# Editing a minibinder against a DUF1540 domain-containing protein

The target is a DUF1540 domain-containing protein from Eubacteriales.

Target sequence: MSNVMCGATNCSYNQGHVCCANTIKVGGKAATSEESTCCASFLNRAVYSNLAEYTSMRGTSKEILCNVATCNYNSADHCSLDEIEVGGSSQTSFYTETDCLSFDKLS

Starting binder sequence: DSYRIPQRITIDPETMKIIDVEQLEEPEVPINDEDIHEVHQQLLAAIGDRDSATVTVIRNGYRYVGTATRISDDTFNVLIIMRPN

Co-folded model of the target and the binder:
């Protein structure tokens, strides 16, 4: 079980700044900075309603998939961190407006 | 120039409401949630009790061809092909 904190409070999976999706997918395959990463699992709550009540039993995610090979924490397309933070706001409209604030560029 | 949007959706079979949408790959281009939602609604309306359905949705300058394949009573694999109209 992984903890995902998220500032995109208008995401369908967000409940109290916690991501309740069972699996999230961090994107930005060639990112060289956190601003080039994203949460590809973002869904606009105004469109898909509140999904957090259906997909999470305890407000935690089961799995963090990640295609960002440039990140130090990427291990076999999974995030090796036990907790990550996703950036966004109540005004986020597209998944590209989110980012993985835990990104750390592989040197 | 077409873009694949592979997803898995889960519904409540009593209400037919979508209760989960899993994005299986990072989209190659930004996608419009409202357009994708319309494809989902048309697919669920078209599929009924069958194993598969295909719909075409034209919105915002794009043509979306969506195909749903039933995995179970409540779960479908969905492939949406998005291209300029």
């Amino acid at each position: 079980m992984s903890n995902v904190m998220c500032g995109a409070t208008n995401c369908s999976y967000n409940q109290g700044h916690v991501c309740c999706a069972n699996t999230i997918k961090v994107g930005g395959k060639a990112a060289t900075s956190e601003e080039s990463t994203c949460c590809a699992s973002f869904l606009n709550r105004a469109v898909y309603s509140n999904l957090a009540e259906y997909t999470s039993m305890r407000g935690t995610s089961k799995e963090i998939l990640c295609n960002v090979a440039t990140c130090n924490y990427n291990s076999a397309d999974h995030c090796s961190l036990d907790e990550i933070e996703v950036g966004g706001s109540s005004q986020t409209s597209f998944y590209t407006e989110t980012d993985c604030l835990s990104f750390d560029k592989l040197s | 120039d077409s873009y694949r949007i592979p997803q898995r959706i889960t519904i409540d079979p009593e209400t037919m409401k979508i209760i989960d949408v899993e994005q299986l790959e990072e989209p190659e281009v930004p996608i419009n949630d409202e357009d994708i939602h319309e494809v989902h609604q048309q697919l669920l309306a078209a599929i009924g009790d069958r194993d598969s359905a295909t719909v075409t949705v034209i919105r915002n300058g794009y043509r979306y061809v969506g195909t749903a394949t039933r995995i179970s009573d409540d779960t479908f694999n969905v492939l949406i092909i998005m291209r300029p109209n």

All structures and outcomes here are computed predictions, untested by experiment.

## Strand 2 and helix 1

The first design makes the edit Val21Arg in binder strand 2, where valine rests against target Leu43 and Tyr48 and its backbone hydrogen-bonds to target Tyr13. Predicted binding is looser than for the starting design, which remains the running best. Arginine keeps these contacts and adds a hydrogen bond to target Tyr48, but placing a charge against nonpolar surface may cost more than the bond returns.

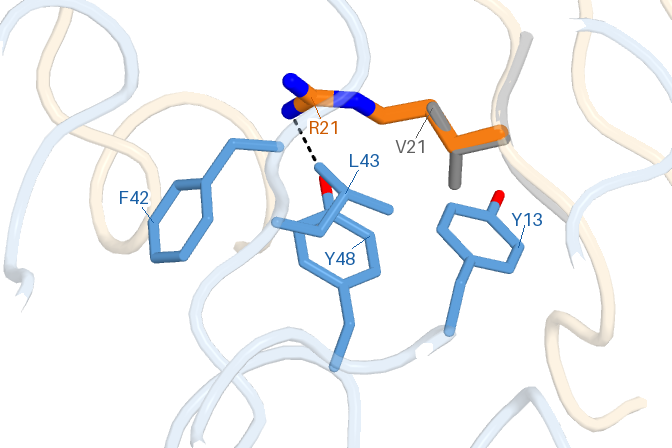
Val21Arg, with the old side chain in gray, the new one in orange, and target Tyr13, Phe42, Leu43 and Tyr48 in blue. Only one of the repeated predictions is pictured each time, with dashes for its possible hydrogen bonds; a bond that most other predictions lack is treated as absent in the text.

Asp33Tyr replaces a helix 1 aspartate that touches target Val47 and hydrogen-bonds to the backbone of target Asn44. The variant is predicted to bind better and becomes the running best. Tyrosine lies against target Phe42, Leu43, Asn44, Val47 and Phe94 and hydrogen-bonds to the backbones of target Phe42 and Tyr95. Its ring probably buries more surface while its hydroxyl anchors it.

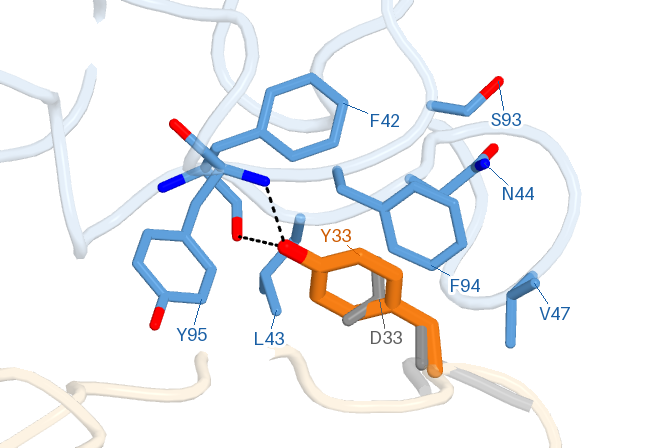
Asp33Tyr among target Phe42, Leu43, Asn44, Val47, Phe94 and Tyr95.

One helical turn along, His37Phe changes a ring that contacts target Val47 and Tyr48, with a backbone hydrogen bond to the latter. Taken on its own, the edit is computed to be binding-neutral and is set aside. Phenylalanine makes the same contacts, suggesting that either ring serves.

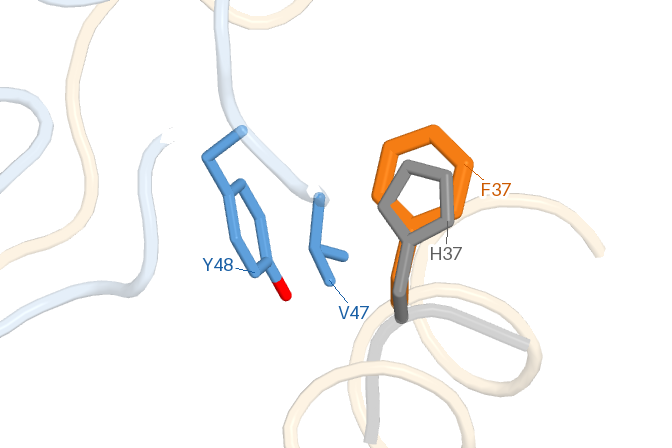
His37Phe beside target Val47 and Tyr48.

Asp20Leu replaces a strand 2 side chain that hydrogen-bonds to target Tyr13. With this edit, the binder is expected to bind less tightly, so aspartate stays. Leucine still touches the tyrosine, but nonpolar contact apparently cannot replace the bond.

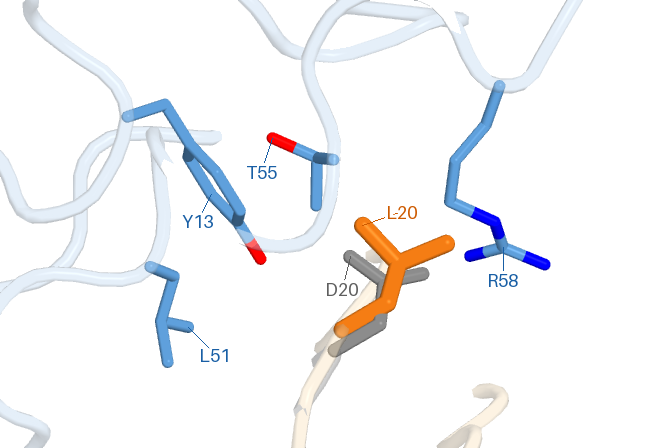
Asp20Leu with target Tyr13, Leu51, Thr55 and Arg58.

## Helix 1, the loops and the periphery

Val29Ala trims a binder loop residue whose backbone hydrogen-bonds to target Tyr95. Predicted binding is tighter, and the edit joins Asp33Tyr in the running best. The bond persists, binder Gln23 replaces binder Glu26 against target Ala40, and binder Tyr33 loses touch with target Phe94. The loop may settle more easily with a smaller residue, though the contacts offer no clear explanation.

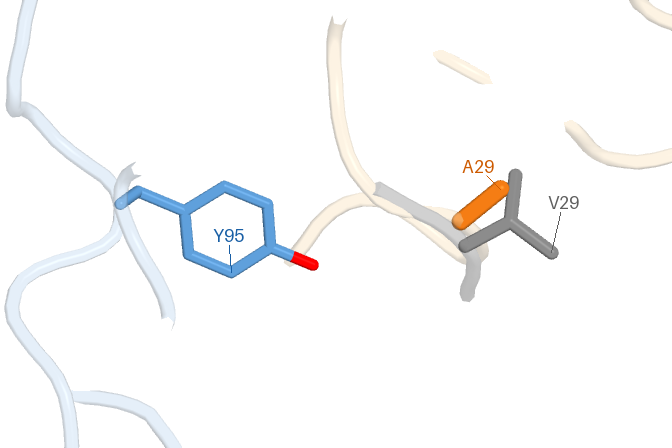
Val29Ala beside target Tyr95.

Ile36Met alters a helix 1 residue that only grazes target Tyr48. The variant shows no predicted gain or loss and is not adopted. Methionine reaches that ring and binder Tyr33 regains target Phe94, but binder Ala29 and Ile31 lose their contacts with target Tyr95, so the changes may cancel.

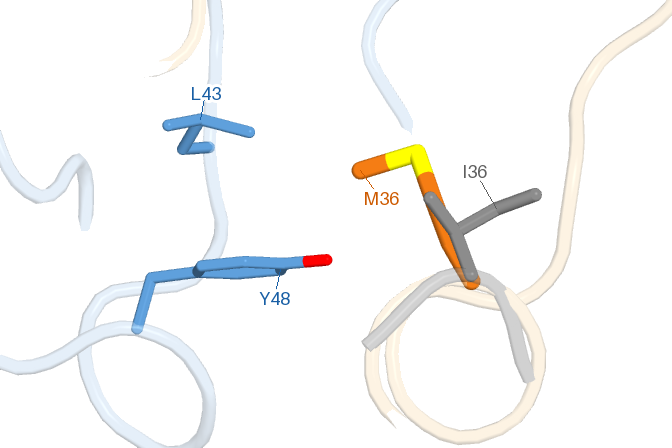
Ile36Met near target Leu43 and Tyr48.

Tyr62Phe removes a hydroxyl from a strand 4 residue with no lasting target contact. By itself, the edit appears neutral in the prediction and is left out. Phenylalanine also stays clear of the target, which likely explains the result.

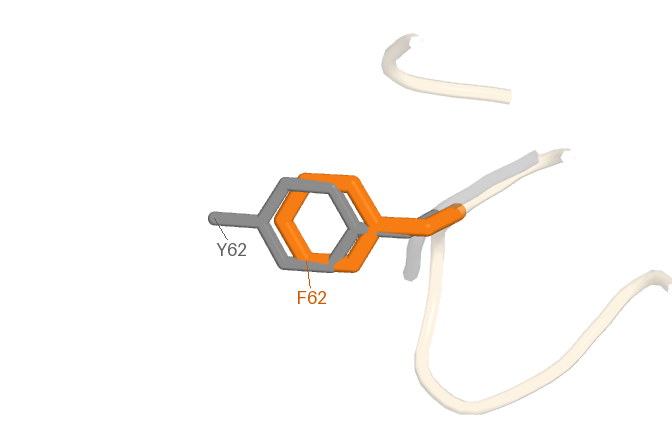
Tyr62Phe, with no target residue close enough to draw.

Tyr33Trp enlarges the ring that sits against target Phe42, Leu43, Asn44 and Val47. With tryptophan, the binder is predicted to bind far less tightly, and tyrosine stays. The new ring reaches target Tyr48 but loses target Phe42 and both hydrogen bonds to the target backbone. The site seems to need tyrosine's shape and hydroxyl more than aromatic bulk.

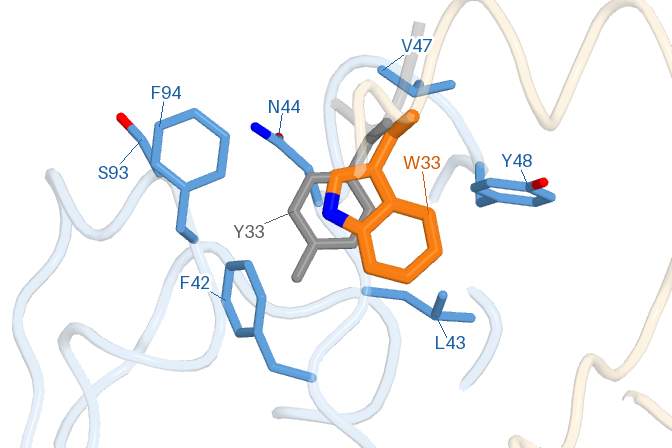
Tyr33Trp among target Phe42, Leu43, Asn44, Val47 and Tyr48.

Lys17Tyr changes a loop residue that makes no consistent contact with the target. Predicted binding is about level with the running best, which stands. Tyrosine finds no partner either, so it presumably adds nothing to the interface.

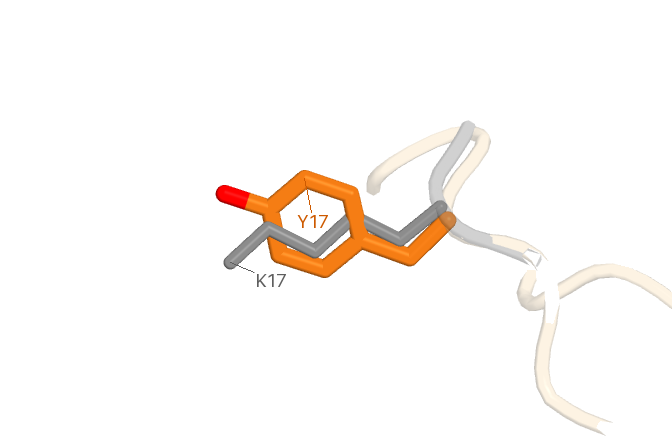
Lys17Tyr, with no target residue near enough to show.

Tyr33Asp + His37Tyr + Gln41Met edits helix 1, where Tyr33 bonds to the target backbone, His37 meets target Val47 and Tyr48, and Gln41 has no stable partner. The variant is predicted to bind worse and is dropped. Binder Tyr37 keeps histidine's contacts and Met41 makes none, while Asp33 bonds to target Asn44 but gives up target Phe42, Leu43 and Tyr95. Given the earlier single edit at position 33, that reversal is the likeliest cause.

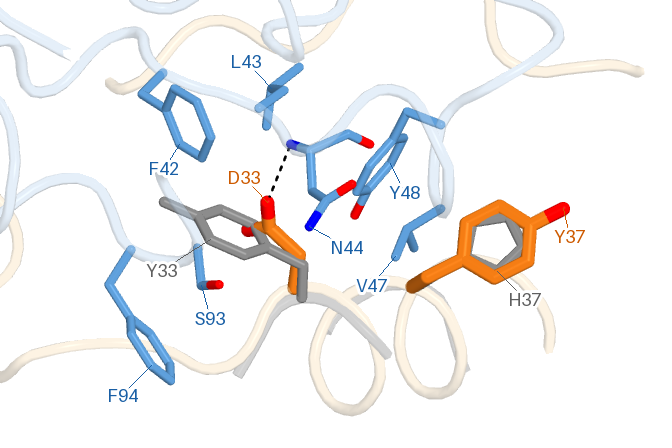
Tyr33Asp and His37Tyr with target Phe42, Leu43, Asn44, Val47 and Tyr48.

## Strand 2, its flanks and helix 1

Ile18Val shortens a loop residue that leans on target Tyr48. Taken alone, the edit is computed to disfavor binding and is discarded. Valine touches the same ring, so the contacts leave the loss unexplained, although one carbon fewer may mean a looser fit.

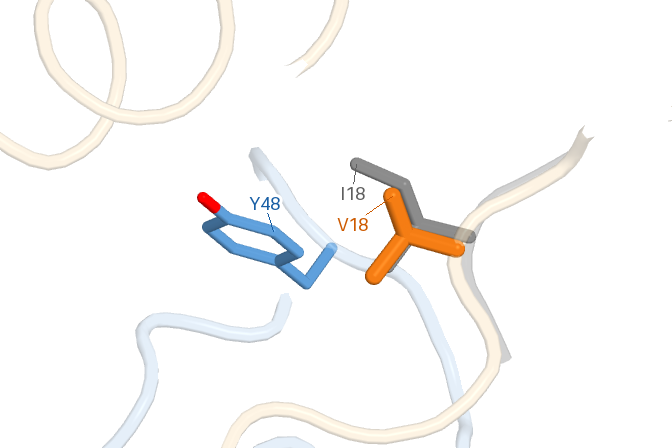
Ile18Val beside target Tyr48.

Ile19Val + Leu24Ile + Tyr33Asp changes a strand residue lying on target Tyr54, a loop residue brushing target Lys25, and the tyrosine bonded to target Phe42 and Tyr95. With these edits, modelled binding is far weaker, and none is kept. Binder Val19 still meets target Tyr54 and binder Ile24 gains a backbone hydrogen bond to target Lys25, but aspartate again forfeits tyrosine's bonds. That loss probably contributes, while the other edits' effects cannot be separated.

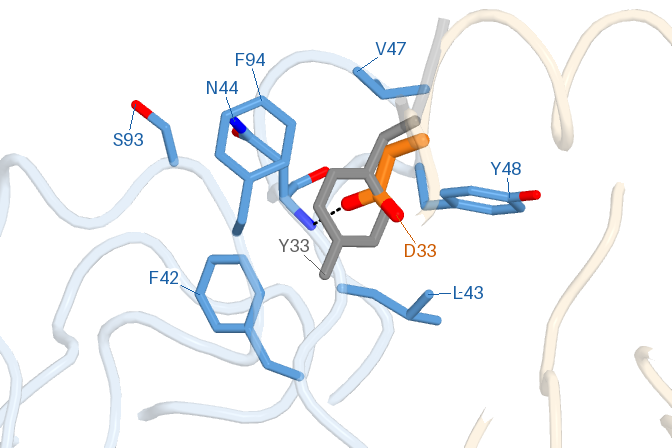
Tyr33Asp among target Phe42, Leu43, Asn44 and Val47.

Gln23Tyr + Tyr33Glu + His37Tyr replaces a strand 2 glutamine touching target Ala40 and both helix rings that contact target Val47. Predicted binding is far looser than for the running best, which is retained. The pose is too uncertain to assign new contacts. Losing binder Tyr33 is a plausible cause, but this design does not isolate it.

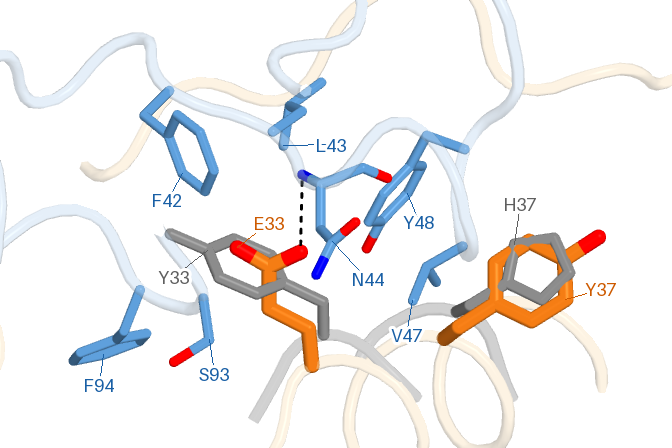
Tyr33Glu and His37Tyr with target Phe42, Asn44, Val47 and Tyr48.

Pro13Arg + Ile36Met + His37Phe changes a loop proline without lasting target contact, the isoleucine grazing target Tyr48, and the histidine on target Val47 and Tyr48. The variant is predicted to bind better, and all three edits enter the running best. Binder Met36 now lies against target Tyr48, while binder Phe37 keeps histidine's contacts, Arg13 has no stable partner and Gln23 leaves target Ala40. Fuller nonpolar cover of target Tyr48 may help, but both helix edits are neutral alone and Pro13Arg is not tested separately, so no single edit earns the credit.

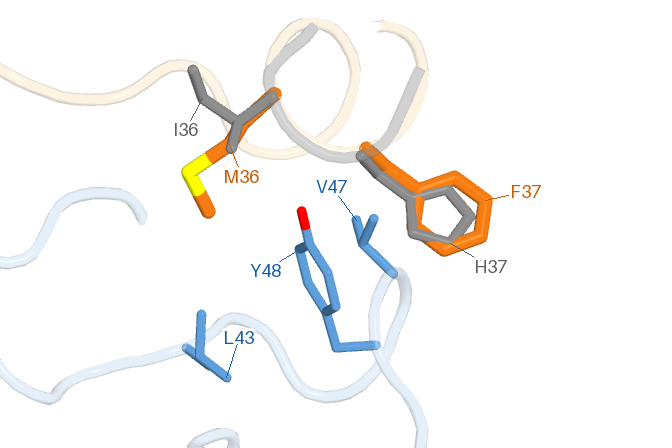
His37Phe and Ile36Met with target Leu43, Val47 and Tyr48.

## The loops on either side of strand 2

Ile18Trp + Glu25Tyr + Glu26His alters three binder loop residues. Ile18 touches target Tyr48, Glu25 skims target Lys25, and Glu26 rests on target Gly27 while hydrogen-bonding to target Asn67 and the target Gly28 backbone. Together, the edits are computed to disfavor binding strongly and are rejected. Tryptophan trades target Tyr48 for a backbone bond to target Asn50, and tyrosine remains marginal. Histidine swaps both glutamate bonds for one to the target Val26 backbone, and binder Pro27 no longer rests on target Tyr95. Any of these losses could matter.

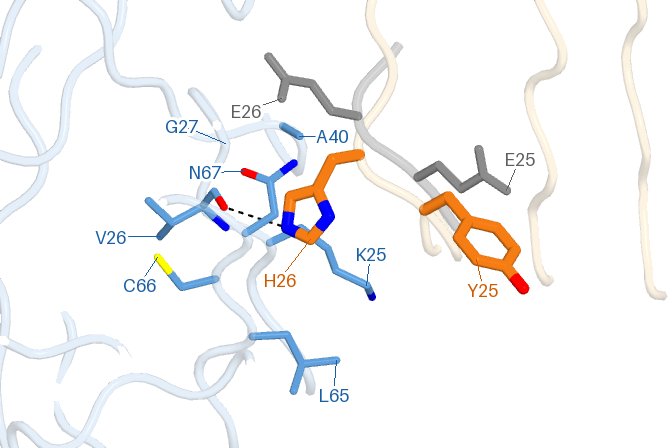
Glu26His and Glu25Tyr with target Lys25, Val26, Gly27, Ala40 and Asn67.

Ile31Leu moves the branch point of a loop side chain that contacts target Tyr95. With leucine, the binder is expected to bind less tightly, so isoleucine stays. The contact survives and does not explain the drop, which may reflect local fit or loop shape.

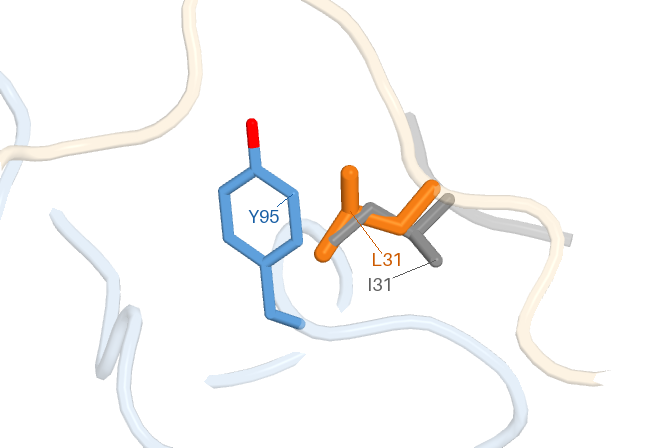
Ile31Leu beside target Tyr95.

Glu26Ser shortens the side chain that hydrogen-bonds to target Gly28 and Asn67. Predicted binding is looser, and the running best is unchanged. Serine only brushes target Lys25, Gly27, Ala40 and Asn67, and binder Ile18 loses target Tyr48. Serine is probably too short to make glutamate's bonds.

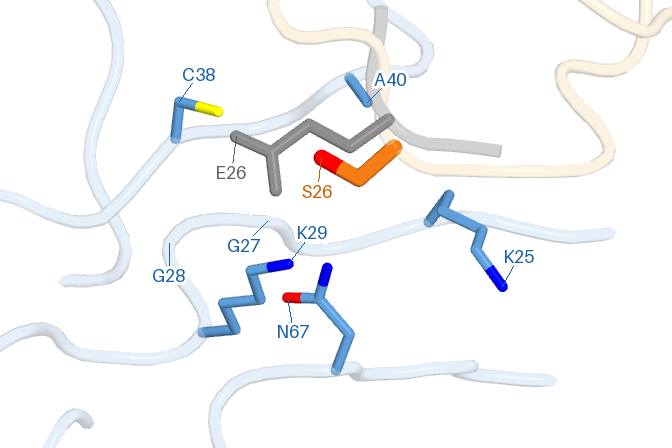
Glu26Ser with target Lys25, Gly27, Gly28, Ala40 and Asn67.

## The whole interface

The best design overall carries Pro13Arg + Val29Ala + Asp33Tyr + Ile36Met + His37Phe. It is predicted to bind far better than the starting design, with a confidently modelled interface.

Final binder sequence: DSYRIPQRITIDRETMKIIDVEQLEEPEAPINYEDMFEVHQQLLAAIGDRDSATVTVIRNGYRYVGTATRISDDTFNVLIIMRPN

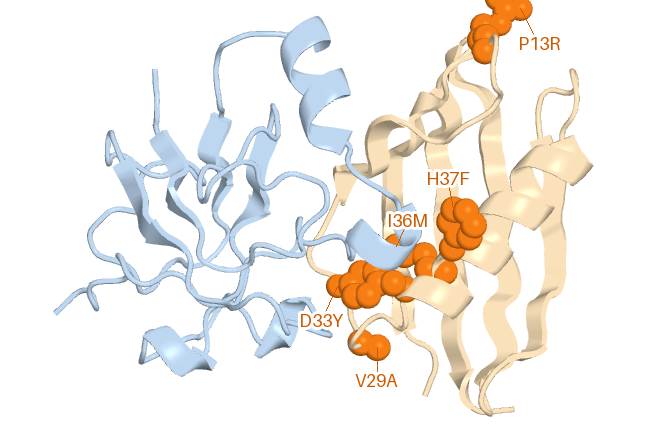
The final complex, with the target in pale blue, the binder in pale orange and side chains that differ from the start as orange spheres.

The predictions favor tyrosine at binder position 33, covering target Phe42, Leu43, Asn44 and Val47 and hydrogen-bonding to the target Tyr95 backbone. Around target Tyr48 they favor a largely nonpolar set of binder residues, Ile18, Val21, Met36 and Phe37, with His40 supplying a hydrogen bond. Binder Ile19 covers target Tyr54. In the binder loop along target Tyr95, they prefer a small alanine at 29 and isoleucine at 31. They also favor keeping two acidic hydrogen-bond partners, binder Asp20 for target Tyr13 and binder Glu26 for target Gly28 and Asn67.

On the binder, the predictions argue against replacing Tyr33 with an acid or tryptophan, placing arginine at 21, shortening Ile18, swapping Ile31 for leucine, or giving up the hydrogen bonds at 20 and 26. The single edits away from the interface, at 17 and 62, bring no predicted benefit.